# Substitutions in a nanobody against a Parabacteroides RelE/ParE toxin

The starting design is a 121-residue nanobody that sits across a helix and a neighbouring strand of its target, a RelE/ParE family toxin from a Parabacteroides type II toxin-antitoxin system. All structures and outcomes here come from computational prediction rather than measurement.

Target: MAVNVFNAMVDAADRLALFPQMGEVVDLLSGRMKCYRSLIEGNYKIIYYEENNIVNIALIWDCRQNPLRLLDKLK

Starting design: QVQLVESGGRLVQTGGSLRLSCAASGDTFRIRMMGWFRQAPGKEREFVAAILSRRDTTYYADSVAGRFTISRDNAKNTVALQMNSLKPEDTAIYYCAAAKLLRGFVYRLYWGQGTQVTVSS

Structure prediction before any mutation:
Amino acid sequence: MAVNVFNAMVDAADRLALFPQMGEVVDLLSGRMKCYRSLIEGNYKIIYYEENNIVNIALIWDCRQNPLRLLDKLK
Amino acid sequence: QVQLVESGGRLVQTGGSLRLSCAASGDTFRIRMMGWFRQAPGKEREFVAAILSRRDTTYYADSVAGRFTISRDNAKNTVALQMNSLKPEDTAIYYCAAAKLLRGFVYRLYWGQGTQVTVSS
Repeated sequence: MAVNVFNAMVDAADRLALFPQMGEVVDLLSGRMKCYRSLIEGNYKIIYYEENNIVNIALIWDCRQNPLRLLDKLK
Repeated sequence: QVQLVESGGRLVQTGGSLRLSCAASGDTFRIRMMGWFRQAPGKEREFVAAILSRRDTTYYADSVAGRFTISRDNAKNTVALQMNSLKPEDTAIYYCAAAKLLRGFVYRLYWGQGTQVTVSS
């Protein structure tokens, strides 16, 4: 992974942590115990949720990979 | 724990300028992002501006872009918000916020007490 891609992913995660409502609610996960949201940074989709001032990045997914297994990686 | 203390809020006239400051103290290790939000009476709290700790990258809400500038003193864990060309709609309580990386991919949010900015016509 190129240094610029890594830095972009870390910057996106750090930015997201202050503004957790920035991503869209993930309707496919709406029946789960957590309200998951997602946003896209470059070629990466970041799946996360926030509760009680704690922001949890559940998954950083490379959109160039097979999307069929995305749901299996989330609880 | 992290304490955030805002200062600088006051009454100013339309077209005026104001500088807010926020100092972080306590366990400030791994603060990854600091920024400003604001809330007018009866409205939801909204994002204003933020700055990354790892680099000088800044972010602004569309409503303030070009008028507000956020800056950071890395050595002091202090962020400032320079607010120019102020408008009545900028009237709000301004809150400092920080995101601290706890471990892995988990962040804790911290909020200051707020400082009132009032822009009169």

Numbering is sequential along each chain and follows no antibody scheme. Arginines in CDR1 and CDR2 meet target Asp11 and Asp14 on the helix, while framework phenylalanines cover target Leu18 and Phe19. CDR3 runs along the strand, forming backbone hydrogen bonds with target Asn53, Val55 and Ile57.

## L102I

Binder Leu102, in CDR3, only grazes target Ile54. With L102I, predicted binding holds steady, and the starting design stays. The isoleucine finds no lasting contact, although binder Tyr107 gains one with target Ile57. The position seems too peripheral for this small change to matter.

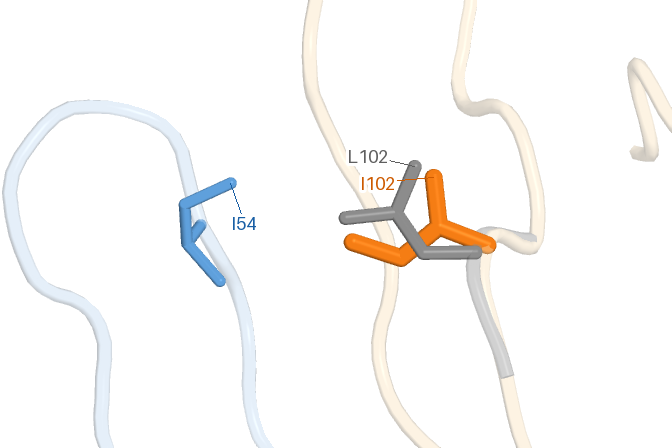
L102I beside target Ile54, with the old side chain gray, the new one orange and the target blue. In every panel, a dashed line is a polar contact in that particular model; the text goes by what most predictions agree on, which may be fewer bonds.

## Y107Q

Binder Tyr107, in CDR3, lies against target Ala13, Asp14 and Ala17 and hydrogen-bonds to Asp14 and the Val55 backbone. Y107Q greatly weakens predicted binding. No reliable pose emerges, perhaps because glutamine cannot cover the small helix alanines as a broad ring does.

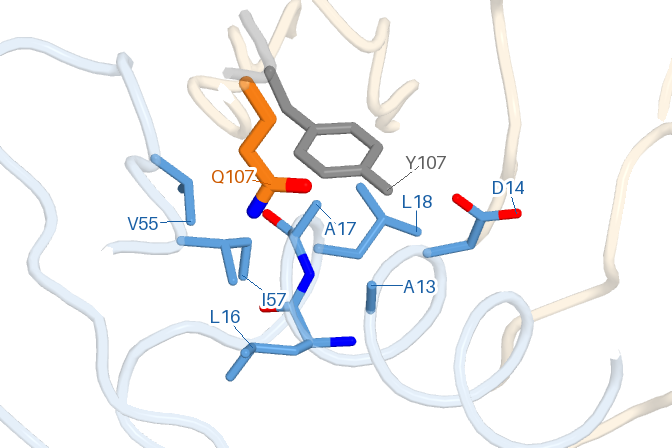
Y107Q laid onto the earlier pose, near target Ala13, Asp14 and Ala17.

## R32I

Binder Arg32, in CDR1, forms a salt bridge with target Asp14. Variant R32I is modelled as a severely compromised binder. Its placement is uncertain, and isoleucine probably leaves the aspartate without a nearby countercharge.

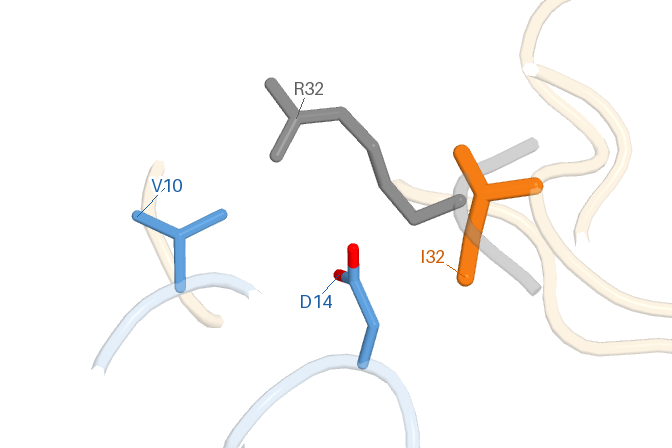
R32I with target Val10 and Asp14.

## R32D and L102I

This variant reverses the charge facing target Asp14 and repeats the substitution beside target Ile54. It is expected to bind far less avidly than the best design so far, and has no dependable pose. Since L102I alone is neutral, repulsion between the two aspartates is the likelier cause.

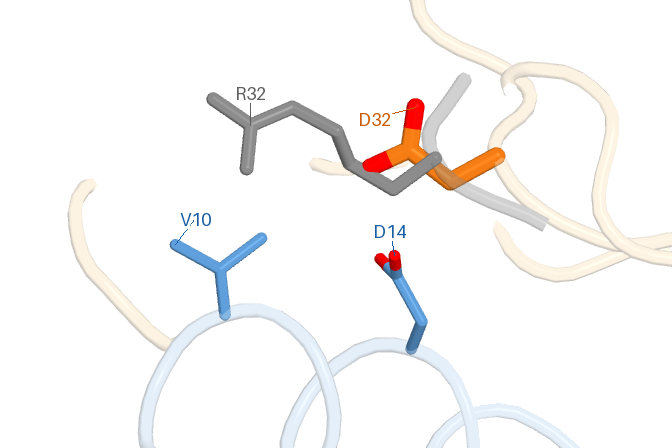
R32D with target Val10 and Asp14.

## L109E

Binder Leu109, in CDR3, touches target Leu18, Pro20, Asn53 and Val55. With L109E, the target is predicted to be held more weakly. The contacts are unresolved, but a carboxylate may be unwelcome near target Glu50.

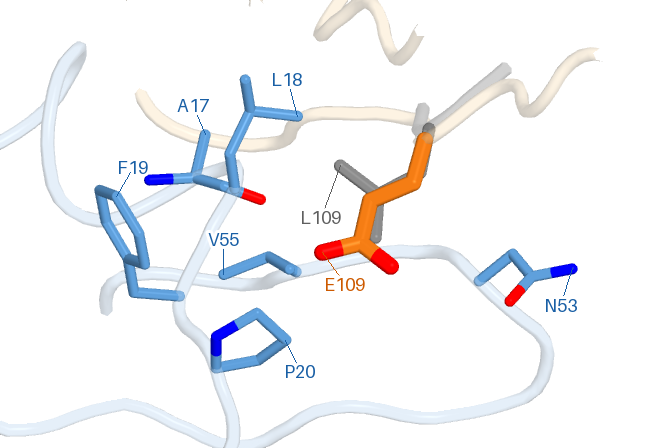
L109E among target Leu18, Pro20, Asn53 and Val55.

## A99I and F105L

In the binder's CDR3, Ala99 touches target Ala17 and Leu18, and Phe105 rests against target Ile57. With A99I and F105L in place, the binder is predicted to outperform the starting design, and both are carried forward.

Ile99 also reaches target Asp14, while Leu105 keeps the packing and backbone bond to Ile57. Binder Leu52 loosens from target Asp11 and Asp14, and binder Arg54 loses its hydrogen bond to target Asn7. Fuller packing against the helix may explain the gain, though this variant cannot separate the substitutions.

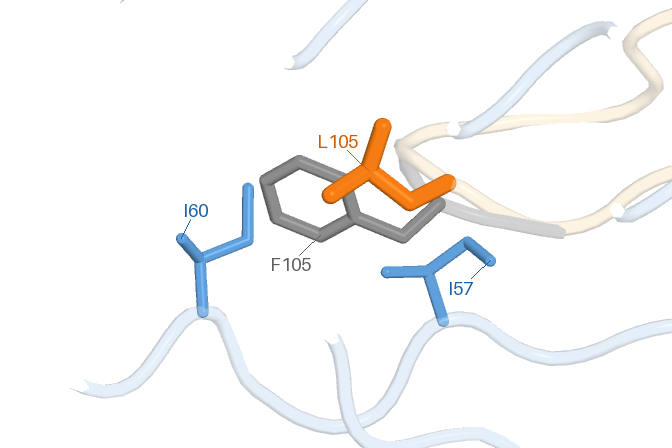
F105L with target Ile57 and Ile60.

## R32Y

Tyrosine replaces the binder arginine paired with target Asp14. The computed verdict on R32Y is much worse binding. No convincing pose is found, suggesting that bulk and a hydroxyl cannot stand in for positive charge.

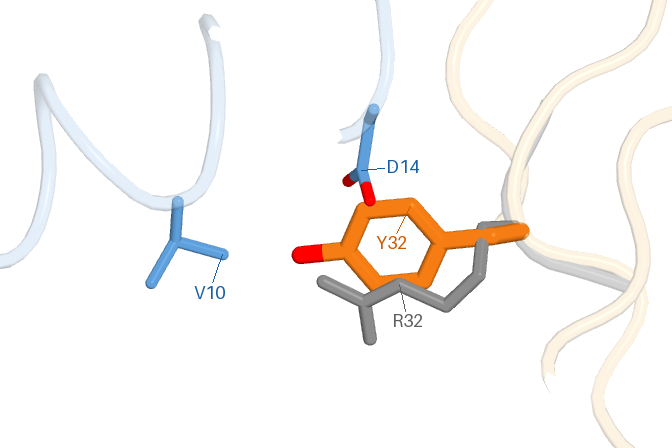
R32Y laid onto the earlier pose, near target Val10 and Asp14.

## L52R

Binder Leu52, in CDR2, now only brushes target Asp11 and Asp14. L52R improves predicted binding and joins the best design so far. The arginine forms salt bridges with both aspartates and hydrogen-bonds to the Asp11 backbone, while binder Leu109 regains contact with target Pro20. A long cation plausibly suits this acidic patch because it can span two carboxylates one helical turn apart.

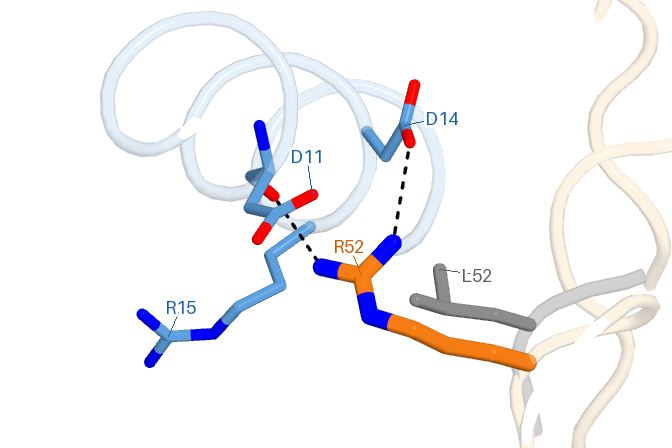
L52R with target Asp11, Asp14 and Arg15.

## R52K and L102W

Binder Arg52 bridges target Asp11 and Asp14, whereas binder Leu102 hardly reaches target Ile54. The variant with R52K and L102W is modelled as a much poorer binder, with no trustworthy pose. Lysine may fail to span both acids, or tryptophan may disturb CDR3; neither change is tested alone.

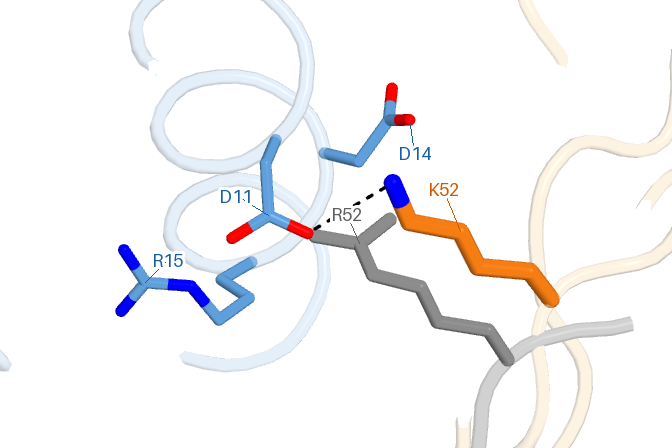
R52K with target Asp11, Asp14 and Arg15.

## I99K

Binder Ile99 sits against target Asp14, Ala17 and Leu18. The binder with I99K is expected to bind far less avidly than the best design so far. It cannot be placed reliably. Burying a charge against alanine and leucine probably costs more than the nearby aspartate repays.

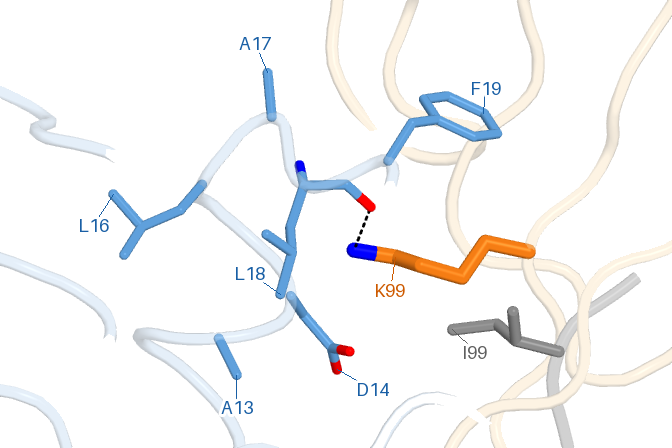
I99K with target Asp14, Ala17 and Leu18.

## L109R

Binder Leu109 contacts target Leu18, Pro20 and Asn53. With L109R adopted, the target is predicted to be held more tightly, and the substitution is carried forward.

Arg109 preserves the packing against Leu18 and Pro20 and the backbone bond with Asn53. It adds a salt bridge to target Glu50 and hydrogen bonds to Asn53 and the Leu18 backbone. Binder framework residue Trp111 also gains a hydrogen bond to Asn53. Arginine's aliphatic stem apparently does the work of leucine while its tip reaches polar partners, and the pairing with Glu50 fits the loss seen with glutamate.

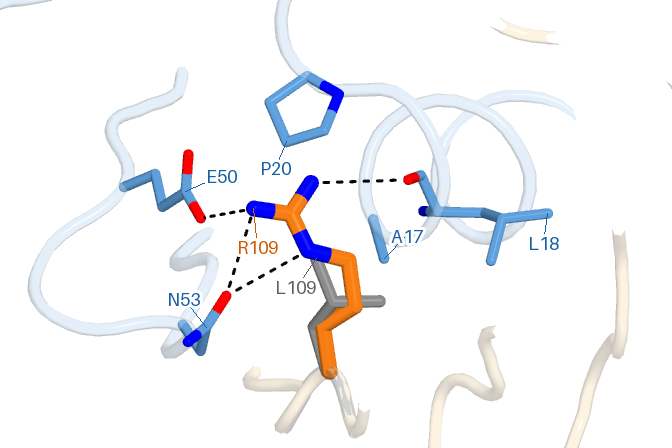
L109R with target Leu18, Pro20, Glu50 and Asn53.

## I99R and Y107I

Binder Ile99 and Tyr107 both lie against target Asp14 and Ala17. With I99R and Y107I in place, the binder is predicted to fall far short of the best design so far. Its pose is unsettled, and either a buried charge or the missing ring could be responsible.

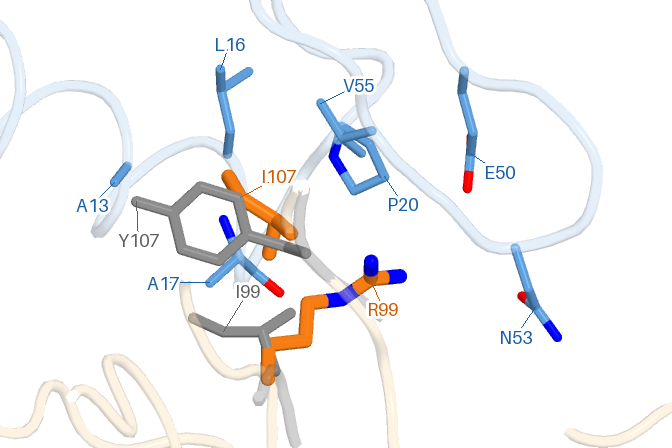
Y107I and I99R with target Ala13, Ala17, Glu50 and Val55.

## A50R and I99D

Binder Ala50, in CDR2, skims target Leu18, which binder Ile99 contacts along with Asp14 and Ala17. For A50R with I99D, computed binding worsens sharply. No clear pose results. Aspartate may repel target Asp14 and forfeit nonpolar packing, but crowding by the arginine cannot be excluded.

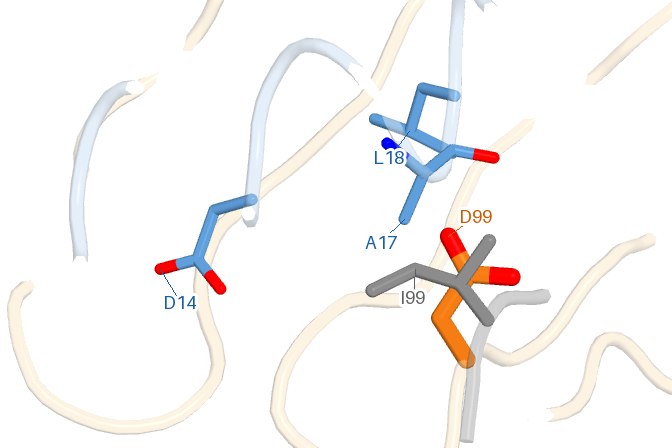
I99D with target Asp14, Ala17 and Leu18.

## L105R and Y107T

Binder Leu105 lies against target Ile57, and binder Tyr107 covers the helix. Together, L105R and Y107T greatly weaken predicted binding.

Arg105 keeps the Ile57 contacts and adds a hydrogen bond to the target Ala58 backbone, but Thr107 retains only its backbone bond to target Val55. Binder Arg52 loses its bond to the Asp11 backbone, and binder Arg109 its salt bridge. Strand pairing survives, so lost helix contact is a plausible cause, although neither substitution is isolated.

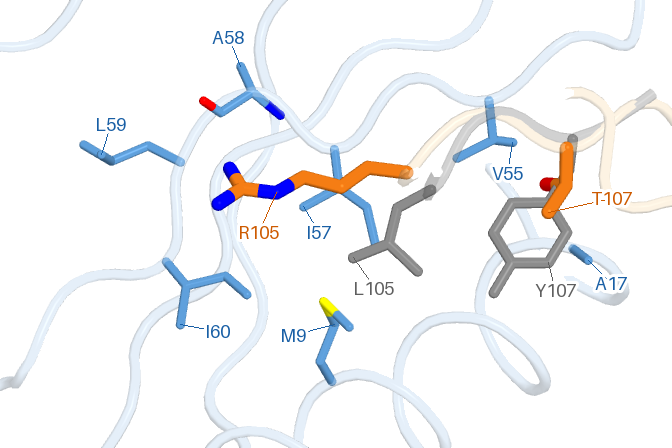
Y107T and L105R with target Ala17, Val55, Ile57 and Ala58.

## Y59R and Y107E

Binder Tyr59, in CDR2, leans on target Arg15, and binder Tyr107 on target Ala13, Asp14 and Ala17. The variant with Y59R and Y107E is modelled as a badly compromised binder.

Arg59 makes only glancing contact, and Glu107 keeps just the backbone bond. The binder gains packing at target Leu18 and Met9 but loses contacts at Asp11, Arg15 and Phe19. Each substitution brings like charges together, so both may contribute.

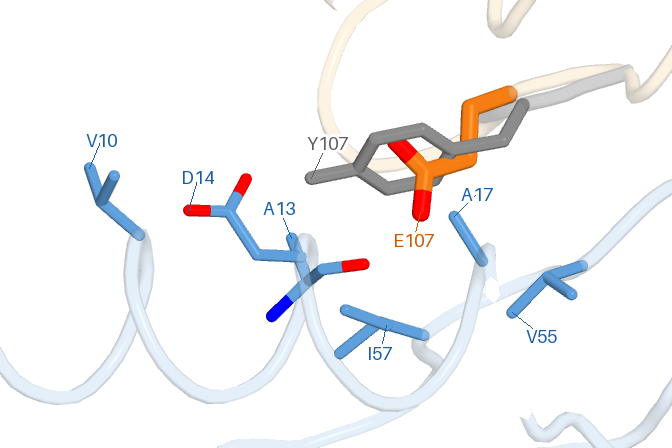
Y107E with target Ala13, Asp14, Ala17 and Val55.

## R32K

Lysine replaces binder Arg32, the salt-bridge partner of target Asp14. The variant is expected to bind about as avidly as the best design so far, which keeps arginine. Lys32 touches Asp14 without a modelled salt bridge, suggesting that a long, positive side chain nearby is sufficient.

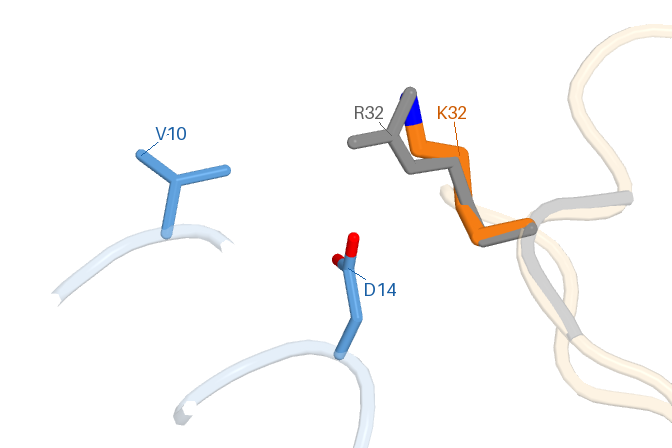
R32K with target Val10 and Asp14.

## L105F

Binder Leu105, beside target Ile57, reverts to phenylalanine. With L105F, the target is predicted to be held about equally tightly, and leucine stays. The ring adds contacts with target Val10 and Ala13 to no evident benefit. This points to A99I as the source of the earlier joint gain, though the background has since changed.

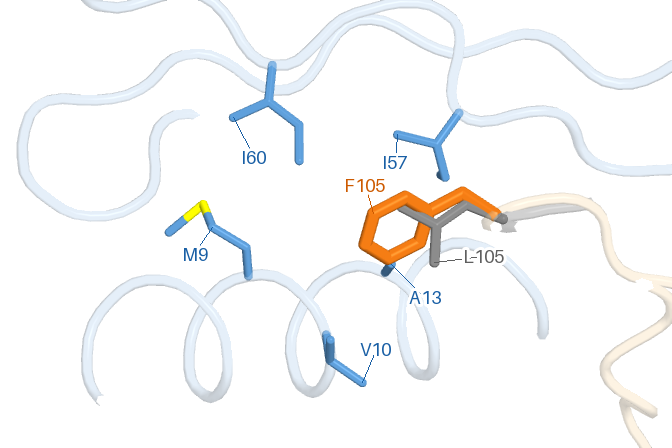
L105F with target Val10, Ala13 and Ile57.

## M33A

Binder Met33, in CDR1, stretches across target Asp14, Arg15 and Leu18. With M33A in place, the binder is predicted to underperform the best design so far, so methionine is retained. Alanine makes no stable contact, and target Asp11 loses its backbone bond to binder Arg52 and its salt bridge to binder Arg55. Methionine likely fills space and steadies the neighbouring polar contacts.

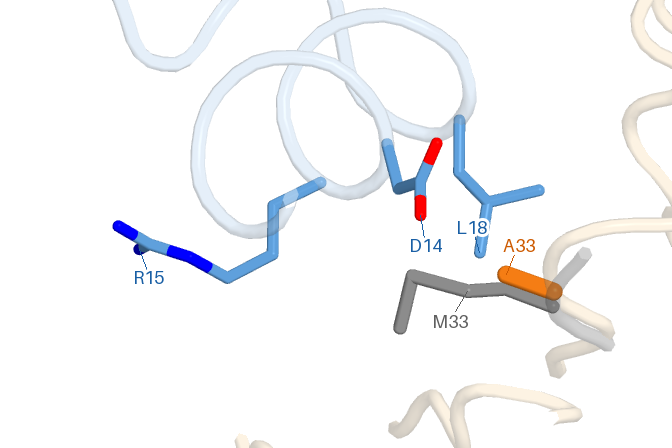
M33A with target Asp14, Arg15 and Leu18.

## The design with L52R, A99I, F105L and L109R

The best design overall carries these four substitutions. It is predicted to bind far better than the start, with moderate confidence in the modelled interface.

Final design: QVQLVESGGRLVQTGGSLRLSCAASGDTFRIRMMGWFRQAPGKEREFVAAIRSRRDTTYYADSVAGRFTISRDNAKNTVALQMNSLKPEDTAIYYCAAIKLLRGLVYRRYWGQGTQVTVSS

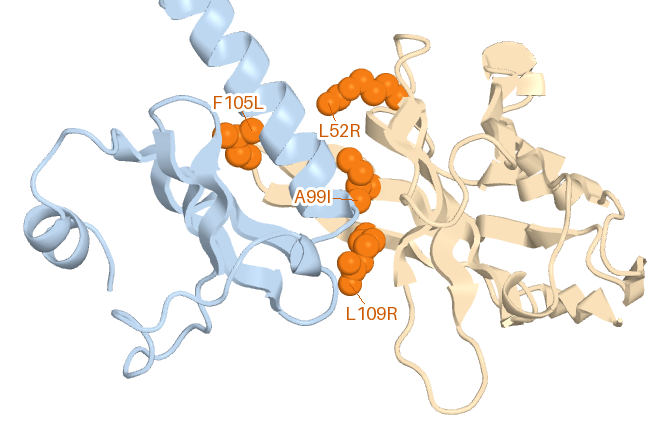
The final complex, with the target pale blue, the binder pale orange and the substituted side chains as orange spheres.

## What the target wants from a binder

The predictions favor positive charge opposite the target's acids: arginine or lysine at binder position 32 for Asp14, arginine at 52 for Asp11 and Asp14, and arginine at 109 for Glu50. They also favor substantial uncharged side chains against the helix, namely binder Met33, Ile99 and Tyr107. Framework Phe37 and Phe47 cover the adjoining nonpolar patch but are untested. Along the strand, CDR3 pairs through its backbone, with leucine or phenylalanine serving at 105 and leucine or isoleucine at the peripheral position 102.

The predictions disfavor removing the positive charge at binder position 32, trimming 33 to alanine, placing a charge at 99, giving up the ring at 107 and putting an acid at 109. Added positive charge appears useful where it reaches a carboxylate without sacrificing nonpolar packing.